The nanobody covered a surface of its target, a bacterial histidine phosphatase family protein, where the end of a helix and the loop after it lie beside several strands. Aromatic and aliphatic side chains were bordered there by polar and charged ones. All structures and binding effects were predicted by computation, and none was measured.

Target sequence: MDGGVFLLVAFIRHGESELNRQGVLDGNSEAGLTEQGILQCMQLGQWIRHNLAEEAVIFSSPMRRARESAEYIRTAIAGKIYIDDRLGEAEFGHLQGKSVTDIDWDAEIGKSGVESAAHIRRRAYQFLEDQCKANQDKLVLVVTHGSFIRYLFSMIDSKFDLKCPVKNGSISLVEYQKPFGYRNAGFNITEFE

Starting nanobody, numbered sequentially rather than by an antibody scheme: QVQLQESGGGLVQPGGSLRLSCAASGSFFFYGVMGWYRQAPGKQRELVAAIKFGGSTKYADSVKGRFTISRDNAKNTVYLQMNSLKPEDTAVYYCTAKDPATGTEYWGQGTQVTVSS

The two are predicted to dock like this:
């Protein structure tokens, strides 16, 4: 019995991919997880099981590295995986496949072919609203990507620094409770012991 | 500051029941493990029961089948239903909560449960 809506959504950056290891912009590639990426996901799954829940509603980006990460997390916690296109990484356009160190981010973000911050925030907000309607009082896990998580957190936390990196295999928490709305409940958690 | 406040302790006869409650102050929300510990005179503090955000539970062997832990996530409150109480259940009962992001453990001030014929 309570007087408000409550939701807890955990956003997970997929485990290390082969392109992450090479320092290459992953984007919409179908690179799979490295052995380290697999370990990251299995360790995260155990941490979720021990600290949060043994069952969750699981959503994944359609990209291979996210789908694989979700499956390895499922080795420790129960739940059906739902694919949602809104959870994809930012569209990088002509930047796709380039070395991360060769990219002038200040010159490129928001240009034609590269997804705008506003568009990323819009699809993230739409996803969150659906969860508020459908999955109150449940743990929702969302396996997604670094840029998605940064722009989502920048939308809900006015003090959020967009330059903060999001580590592979990290978990970041968003809570919802009336009348407060969406709040940052923890960001970029990776120290699983 | 976050404070945990227990209620529901007291005197009860053997075979009786009590229900403990614990709520967090303010708008702070606990999404990690919450639970109950107890400490009898001259003994070390021991786990009684724990419950995760998702509802799964763990119990000390000595209370299995007699005690039930539950939580209301929207109220940020944890409960301990204690049935078939025995004199050896006499102790101070402490509510706990753990923030999994930081590892910080929060403890209530404790509530006395006395089971005496």
């Amino acid at each position: 019995m309570d007087g408000g809506v409550f939701l807890l959504v955990a956003f997970i950056r997929h485990g290390e991919s082969e392109l992450n290891r090479q320092g290459v912009l992953d984007g919409n590639s179908e690179a799979g997880l490295t052995e380290q990426g697999i370990l990251q996901c299995m360790q995260l799954g155990q941490w979720i099981r021990h600290n949060l829940a043994e069952e969750a509603v699981i959503f994944s980006s359609p990209m291979r590295r996210a789908r694989e990460s979700a499956e390895y997390i499922r080795t420790a916690i129960a739940g059906k995986i739902y694919i949602d296109d809104r959870l994809g990484e930012a569209e990088f356009g002509h930047l796709q496949g380039k070395s991360v160190t060769d990219i002038d981010w200040d010159a490129e973000i928001g240009k034609s072919g590269v997804e705008s911050a506003a568009h990323i925030r819009r699809r993230a907000y739409q996803f969150l609203e659906d969860q508020c309607k459908a999955n109150q009082d449940k743990l929702v896990l969302v396996v997604t990507h670094g840029s998605f998580i940064r722009y989502l957190f920048s939308m809900i936390d006015s003090k959020f620094d967009l330059k903060c990196p999001v580590k592979n295999g990290s978990i970041s928490l968003v809570e919802y409770q009336k009348p407060f709305g969406y709040r940052n409940a923890g960001f970029n958690i990776t120290e699983f012991e | 500051q976050v404070q945990l406040q227990e209620s529901g302790g007291g005197l009860v006869q053997p075979g009786g029941s009590l229900r403990l409650s614990c709520a967090a102050s303010g708008s702070f929300f606990f999404y990690g493990v919450m639970g109950w510990y107890r400490q009898a005179p001259g003994k070390q503090r021991e786990l009684v029961a724990a419950i995760k955000f998702g509802g799964s539970t763990k119990y000390a062997d000595s209370v299995k089948g007699r005690f039930t832990i539950s939580r209301d996530n929207a109220k940020n409150t944890v409960y301990l239903q204690m049935n078939s109480l025995k004199p050896e259940d006499t102790a101070v009962y402490y509510c706990t909560a753990k923030d999994p992001a930081t590892g910080t453990e929060y403890w209530g001030q404790g509530t006395q449960v006395t089971v005496s014929s």

In the starting model, CDR1 lay against the target's strands, CDR2 ran along the loop from Leu52 to Glu54, and CDR3 met the helix at Trp47 and Asn51. Every substitution was made in the nanobody, and each mutant was built on the running best and compared with it.

The double mutant K52N/F53M ranked lower than the start. In CDR2, Lys52 had formed a salt bridge with target Glu54 and a hydrogen bond to the backbone of Arg49, while Phe53 had rested against target Phe6, Leu8, Leu52 and Leu139. The mutant could not be placed reliably, and the loss of the charge could not be separated from that of the ring.

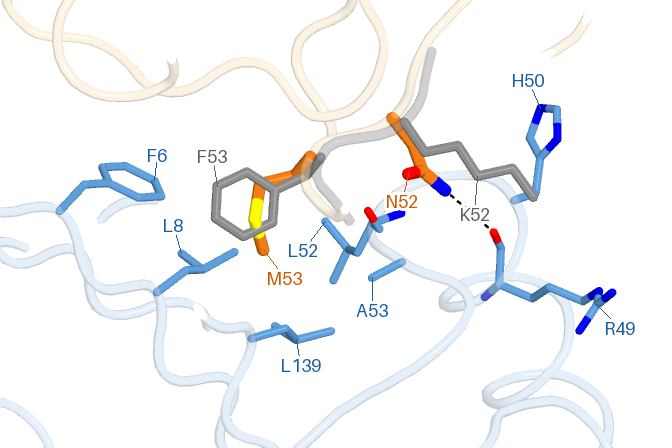
K52N and F53M near target Phe6, Arg49 and Leu52, with old side chains in gray, new ones in orange and target residues in blue. Dashes in these pictures mark polar contacts in a single prediction; some don't hold up in repeat predictions, and the text doesn't count them.

P100S, in CDR3, gave a far poorer predicted binder, with no dependable binding position. Pro100 had lain against target Trp47 and Asn51, and a small polar serine probably offered the tryptophan too little nonpolar surface.

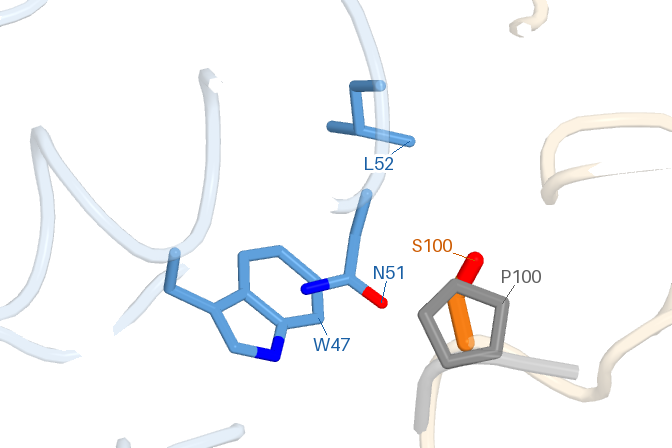
P100S beside target Trp47, Asn51 and Leu52.

S27W left the ranking essentially unchanged. Ser27 of CDR1 had touched target Phe180, whereas the tryptophan found no lasting partner. New contacts from nanobody Phe28 to target Arg183 and from Phe29 to Glu175 may have compensated.

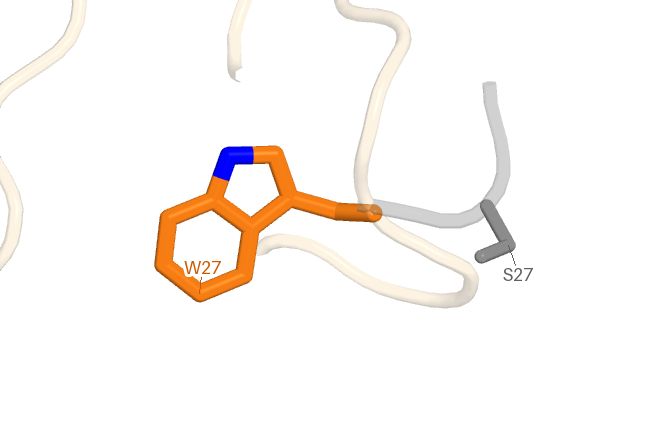
S27W, with the old binder laid onto the new pose and no target residue close enough to be drawn.

With G32A, the modelled interface deteriorated sharply. Gly32 of CDR1 had only grazed target Asn51, yet adding a methyl group left the pose uncertain. The contact alone did not explain this; the loop may have needed glycine's small size or backbone freedom.

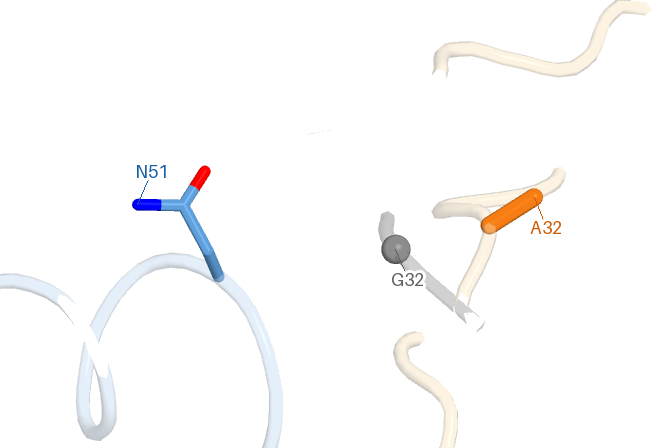
G32A beside target Asn51.

S56G ranked about level with the running best. Ser56 of CDR2 had leaned on target Glu54, which glycine scarcely reached, suggesting that this contact contributed little.

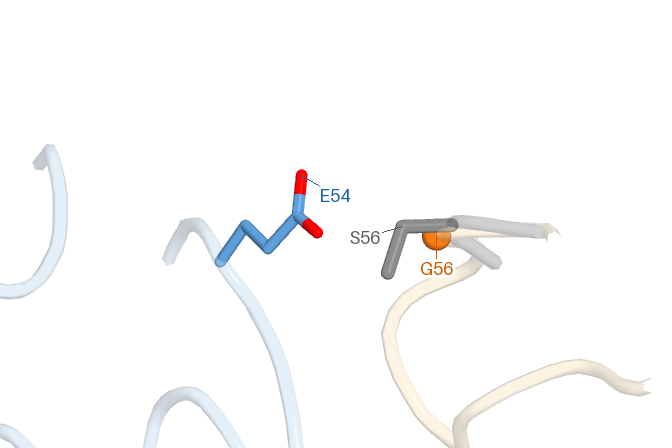
S56G beside target Glu54.

G54T was expected to reduce affinity greatly. The backbone of nanobody Gly54 had hydrogen-bonded to that of target Leu52, and with threonine no convincing complex emerged. A branched side chain plausibly disfavored the conformation needed for that pairing.

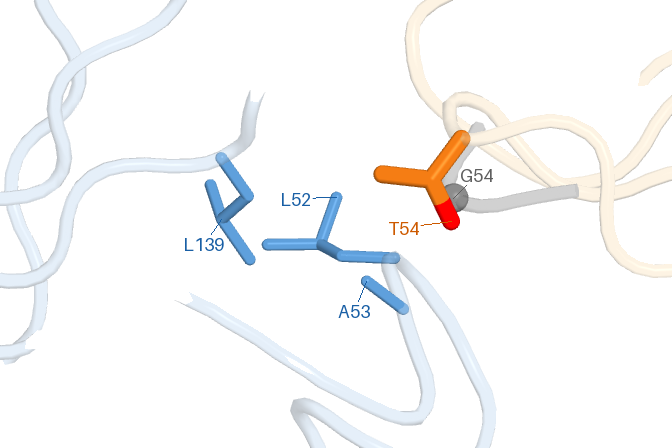
G54T near target Leu52, Ala53 and Leu139.

The pair S27E/S56W ranked far lower. The serines had contacted target Phe180 and Glu54, respectively, and the mutant lacked a well-defined pose. Each position had tolerated a different substitution, but whether the new charge, the new bulk or both caused the drop was unresolved.

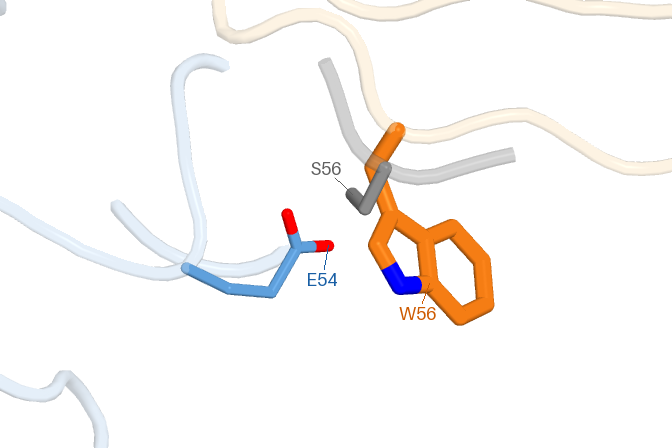
S56W beside target Glu54.

F28P produced a better predicted binder and became the running best. Phe28 had made no stable contact, proline only brushed target Glu175 and Arg183, and nanobody Tyr31 lost its hydrogen bond to the backbone of target Ala185. The contacts thus did not account for the gain, although proline may have restrained CDR1 in a useful shape.

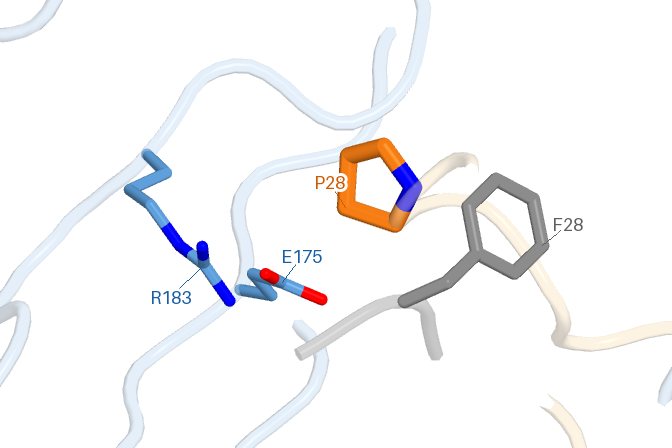
F28P near target Glu175 and Arg183.

The modelled interface improved with P100F, which was carried forward. In the running best, Pro100 had touched target Trp47, Asn51 and Leu52. Phenylalanine kept these partners, reached Ile171 and Leu173 on the strands, and formed a hydrogen bond to Trp47 through its backbone. The ring appeared to fill hydrophobic space between helix and strands that proline had left open.

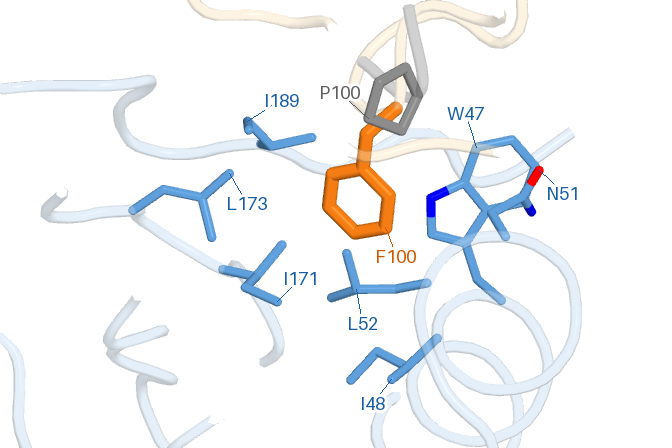
P100F among target Trp47, Asn51, Leu52, Ile171 and Leu173.

F29R made no appreciable difference to predicted affinity and was not retained. Phe29 had sat against target Ala185; arginine instead formed a salt bridge with Glu175 and a hydrogen bond with Gln177. Nanobody Tyr31 gained a hydrogen bond to target Arg183, while Phe53 left target Leu139. The new polar bonds may have been offset by lost packing and by repulsion between the introduced arginine and nearby Arg183.

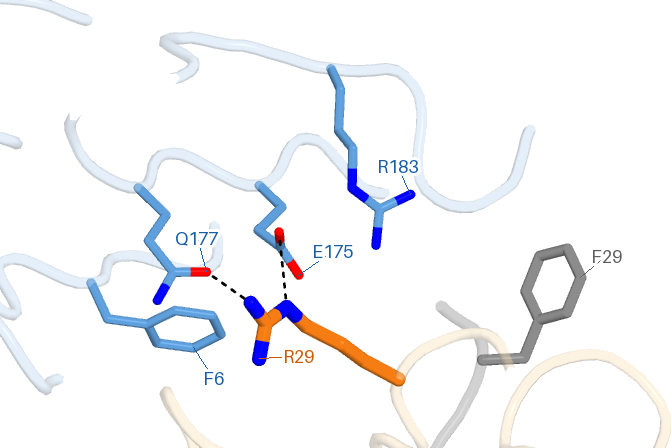
F29R near target Glu175, Gln177 and Arg183, with the old binder laid onto the new pose.

The G54L mutant ranked lower. Leucine reached target Ala53, Lys138 and Leu139, but the backbone bond to Leu52 disappeared. Nanobody Phe53, Ser56 and Ala74 also parted from target Leu139, Glu54 and Phe6, respectively. As with threonine, a side chain here seemed to disturb the close fit of CDR2.

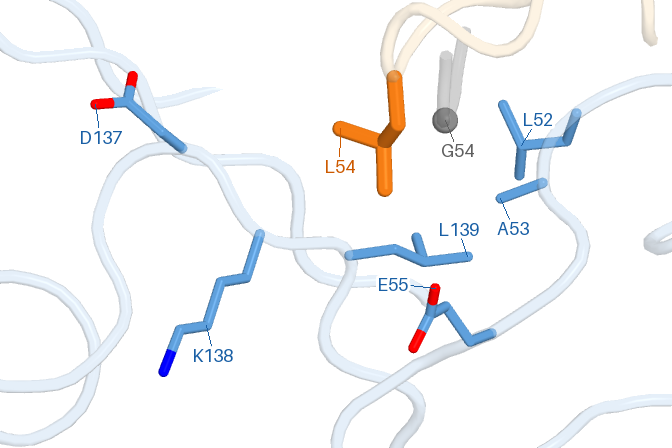
G54L near target Leu52, Ala53, Lys138 and Leu139.

Together, Y31L and K98L gave a much poorer predicted binder whose placement was uncertain. Tyr31 had covered target Leu8, Leu173 and Ala185 and hydrogen-bonded to Glu175, whereas Lys98 of CDR3 had made only glancing contact with Asn51. The tyrosine had more contacts to lose, but neither substitution was examined alone.

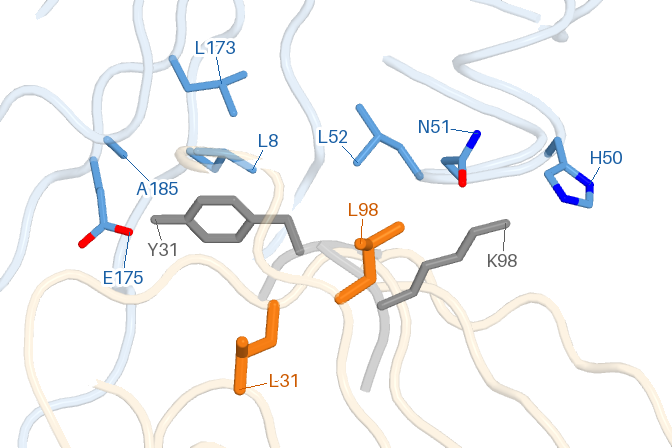
Y31L and K98L near target Leu8, Asn51, Leu173 and Glu175.

F29S combined with F30I was expected to enhance affinity, and this mutant became the running best. The pose shifted: Ser29 gave up the phenylalanine's contact with target Ala185, while Ile30, replacing a residue with no consistent partner, settled on Leu8, Leu173 and Ala185. Nanobody Tyr31 withdrew from target Leu8, Leu173 and Glu175, and the backbone of Pro28 gained a hydrogen bond to target Arg183. A branched aliphatic group seemed to suit this nonpolar patch, though the credit belonged to the pair.

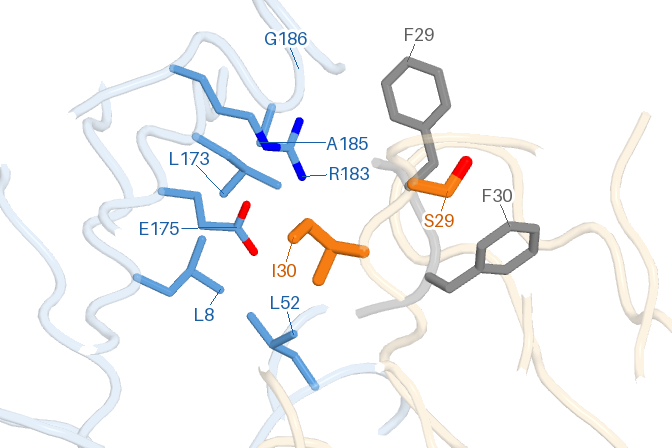
F29S and F30I near target Leu8, Leu173, Arg183 and Ala185.

The modelled interface deteriorated markedly with P28E/K52Y. Glu28 kept the backbone bond to target Arg183 and added a salt bridge with it. Tyr52, however, only skimmed the target from Arg49 to Glu54, having lost the lysine's packing, hydrogen bond and salt bridge.

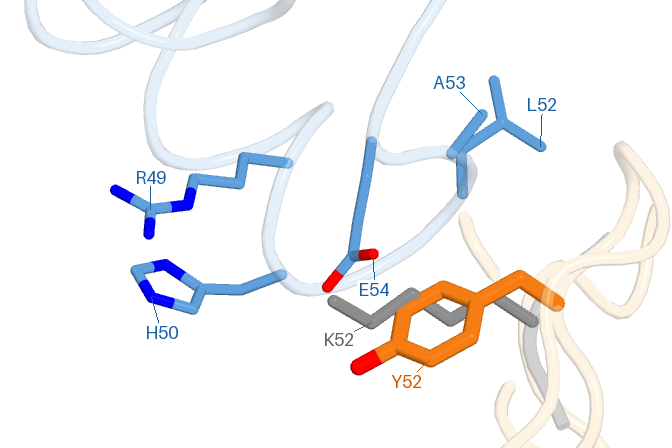
K52Y beside target Arg49, His50, Leu52 and Glu54.

P28E alone also ranked lower, though less severely. The glutamate formed a salt bridge with target Arg183, but the backbone bond was lost, and nanobody Tyr31 displaced Ile30 from the nonpolar patch. Proline may therefore have helped hold CDR1 in its newer arrangement. The steeper fall of the double mutant implied a further cost from removing Lys52.

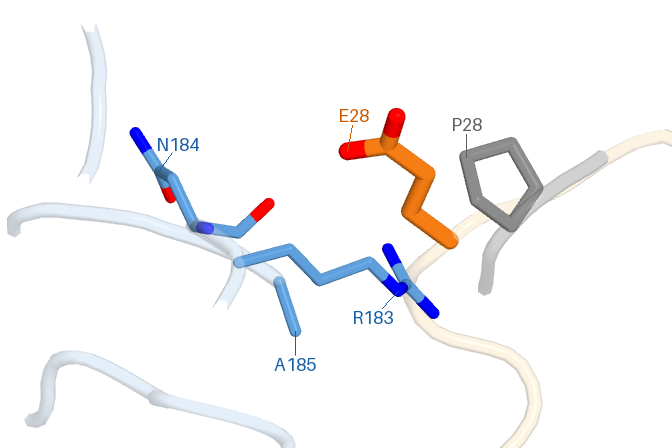
P28E near target Arg183, Asn184 and Ala185.

A101G was neither a better nor a poorer predicted binder to any clear degree, and alanine was kept. Its contact with target Ile189 became marginal with glycine, so this CDR3 methyl group was apparently dispensable.

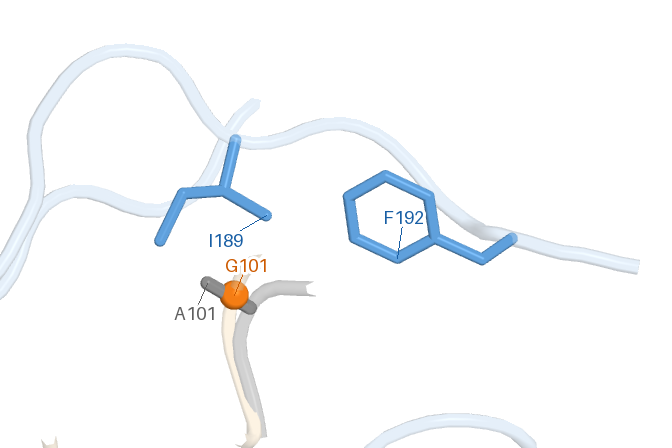
A101G near target Ile189 and Phe192.

F53Q was expected to reduce affinity substantially. Glutamine preserved the backbone bond to target Leu52 and still touched Leu8 and Leu52, but no longer reached Phe6. A polar amide was presumably a poor replacement for an aromatic ring among these hydrophobic residues.

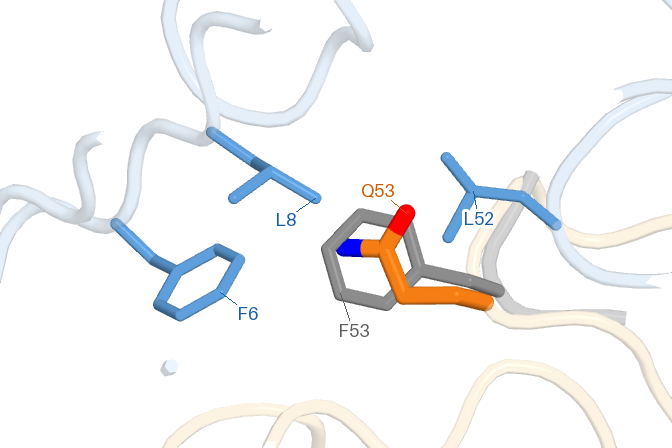
F53Q among target Phe6, Leu8 and Leu52.

S56R with F100P ranked much lower. Arg56 added a salt bridge with target Glu54, but Pro100 retained only Trp47 and Leu52, losing Ile48, Asn51, Ile171, Leu173 and the hydrogen bond to Trp47. CDR1 also rearranged: Ser29 bonded to target Glu175, Ile30 exchanged Leu173 for Phe6 and Glu175, and Pro28 lost its bond to Arg183. The result agreed with the earlier benefit of Phe100, although the arginine's own effect was not isolated.

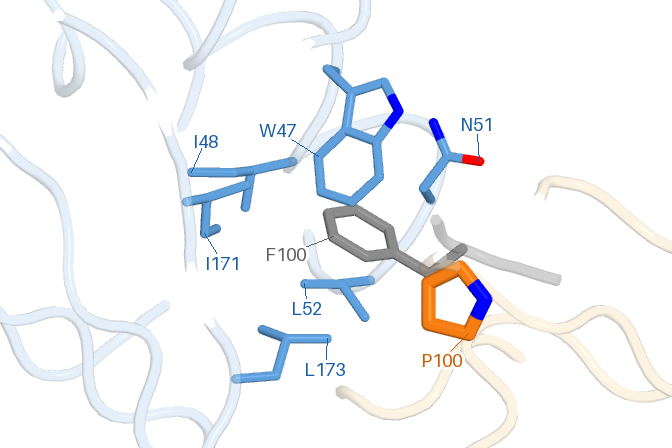
F100P among target Trp47, Ile48, Leu52, Ile171 and Leu173.

The best design overall carried F28P, F29S, F30I and P100F. It ranked far higher than the start, and its interface was predicted with confidence.

Final sequence: QVQLQESGGGLVQPGGSLRLSCAASGSPSIYGVMGWYRQAPGKQRELVAAIKFGGSTKYADSVKGRFTISRDNAKNTVYLQMNSLKPEDTAVYYCTAKDFATGTEYWGQGTQVTVSS

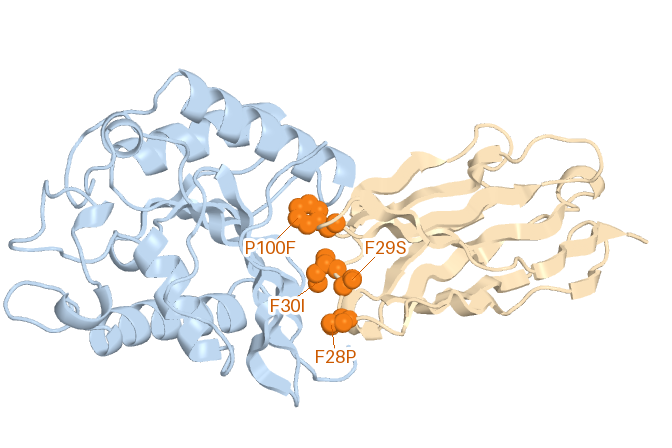
The whole final complex, with the target in pale blue, the binder in pale orange and side chains that differ from the start as orange spheres.

For this target, the predictions favored hydrophobic side chains fitted between the helix and the strands: an aromatic Phe100 reaching from target Trp47 to Ile171 and Leu173, Phe53 against target Phe6, Leu8 and Leu52, and Ile30, introduced with Ser29, on target Leu8, Leu173 and Ala185. Around them, the models preferred a positively charged Lys52 facing target Glu54 and the Arg49 backbone, proline at binder position 28, and glycine at 32 and 54, the latter pairing with the backbone of target Leu52. Binder positions 27, 29, 56 and 101 each tolerated a single substitution. The predictions argued against polar residues at binder positions 53 and 100, against adding side chains at the two glycines, and against trading hydrophobic packing for peripheral salt bridges, since no mutant that gained such a bridge ranked higher.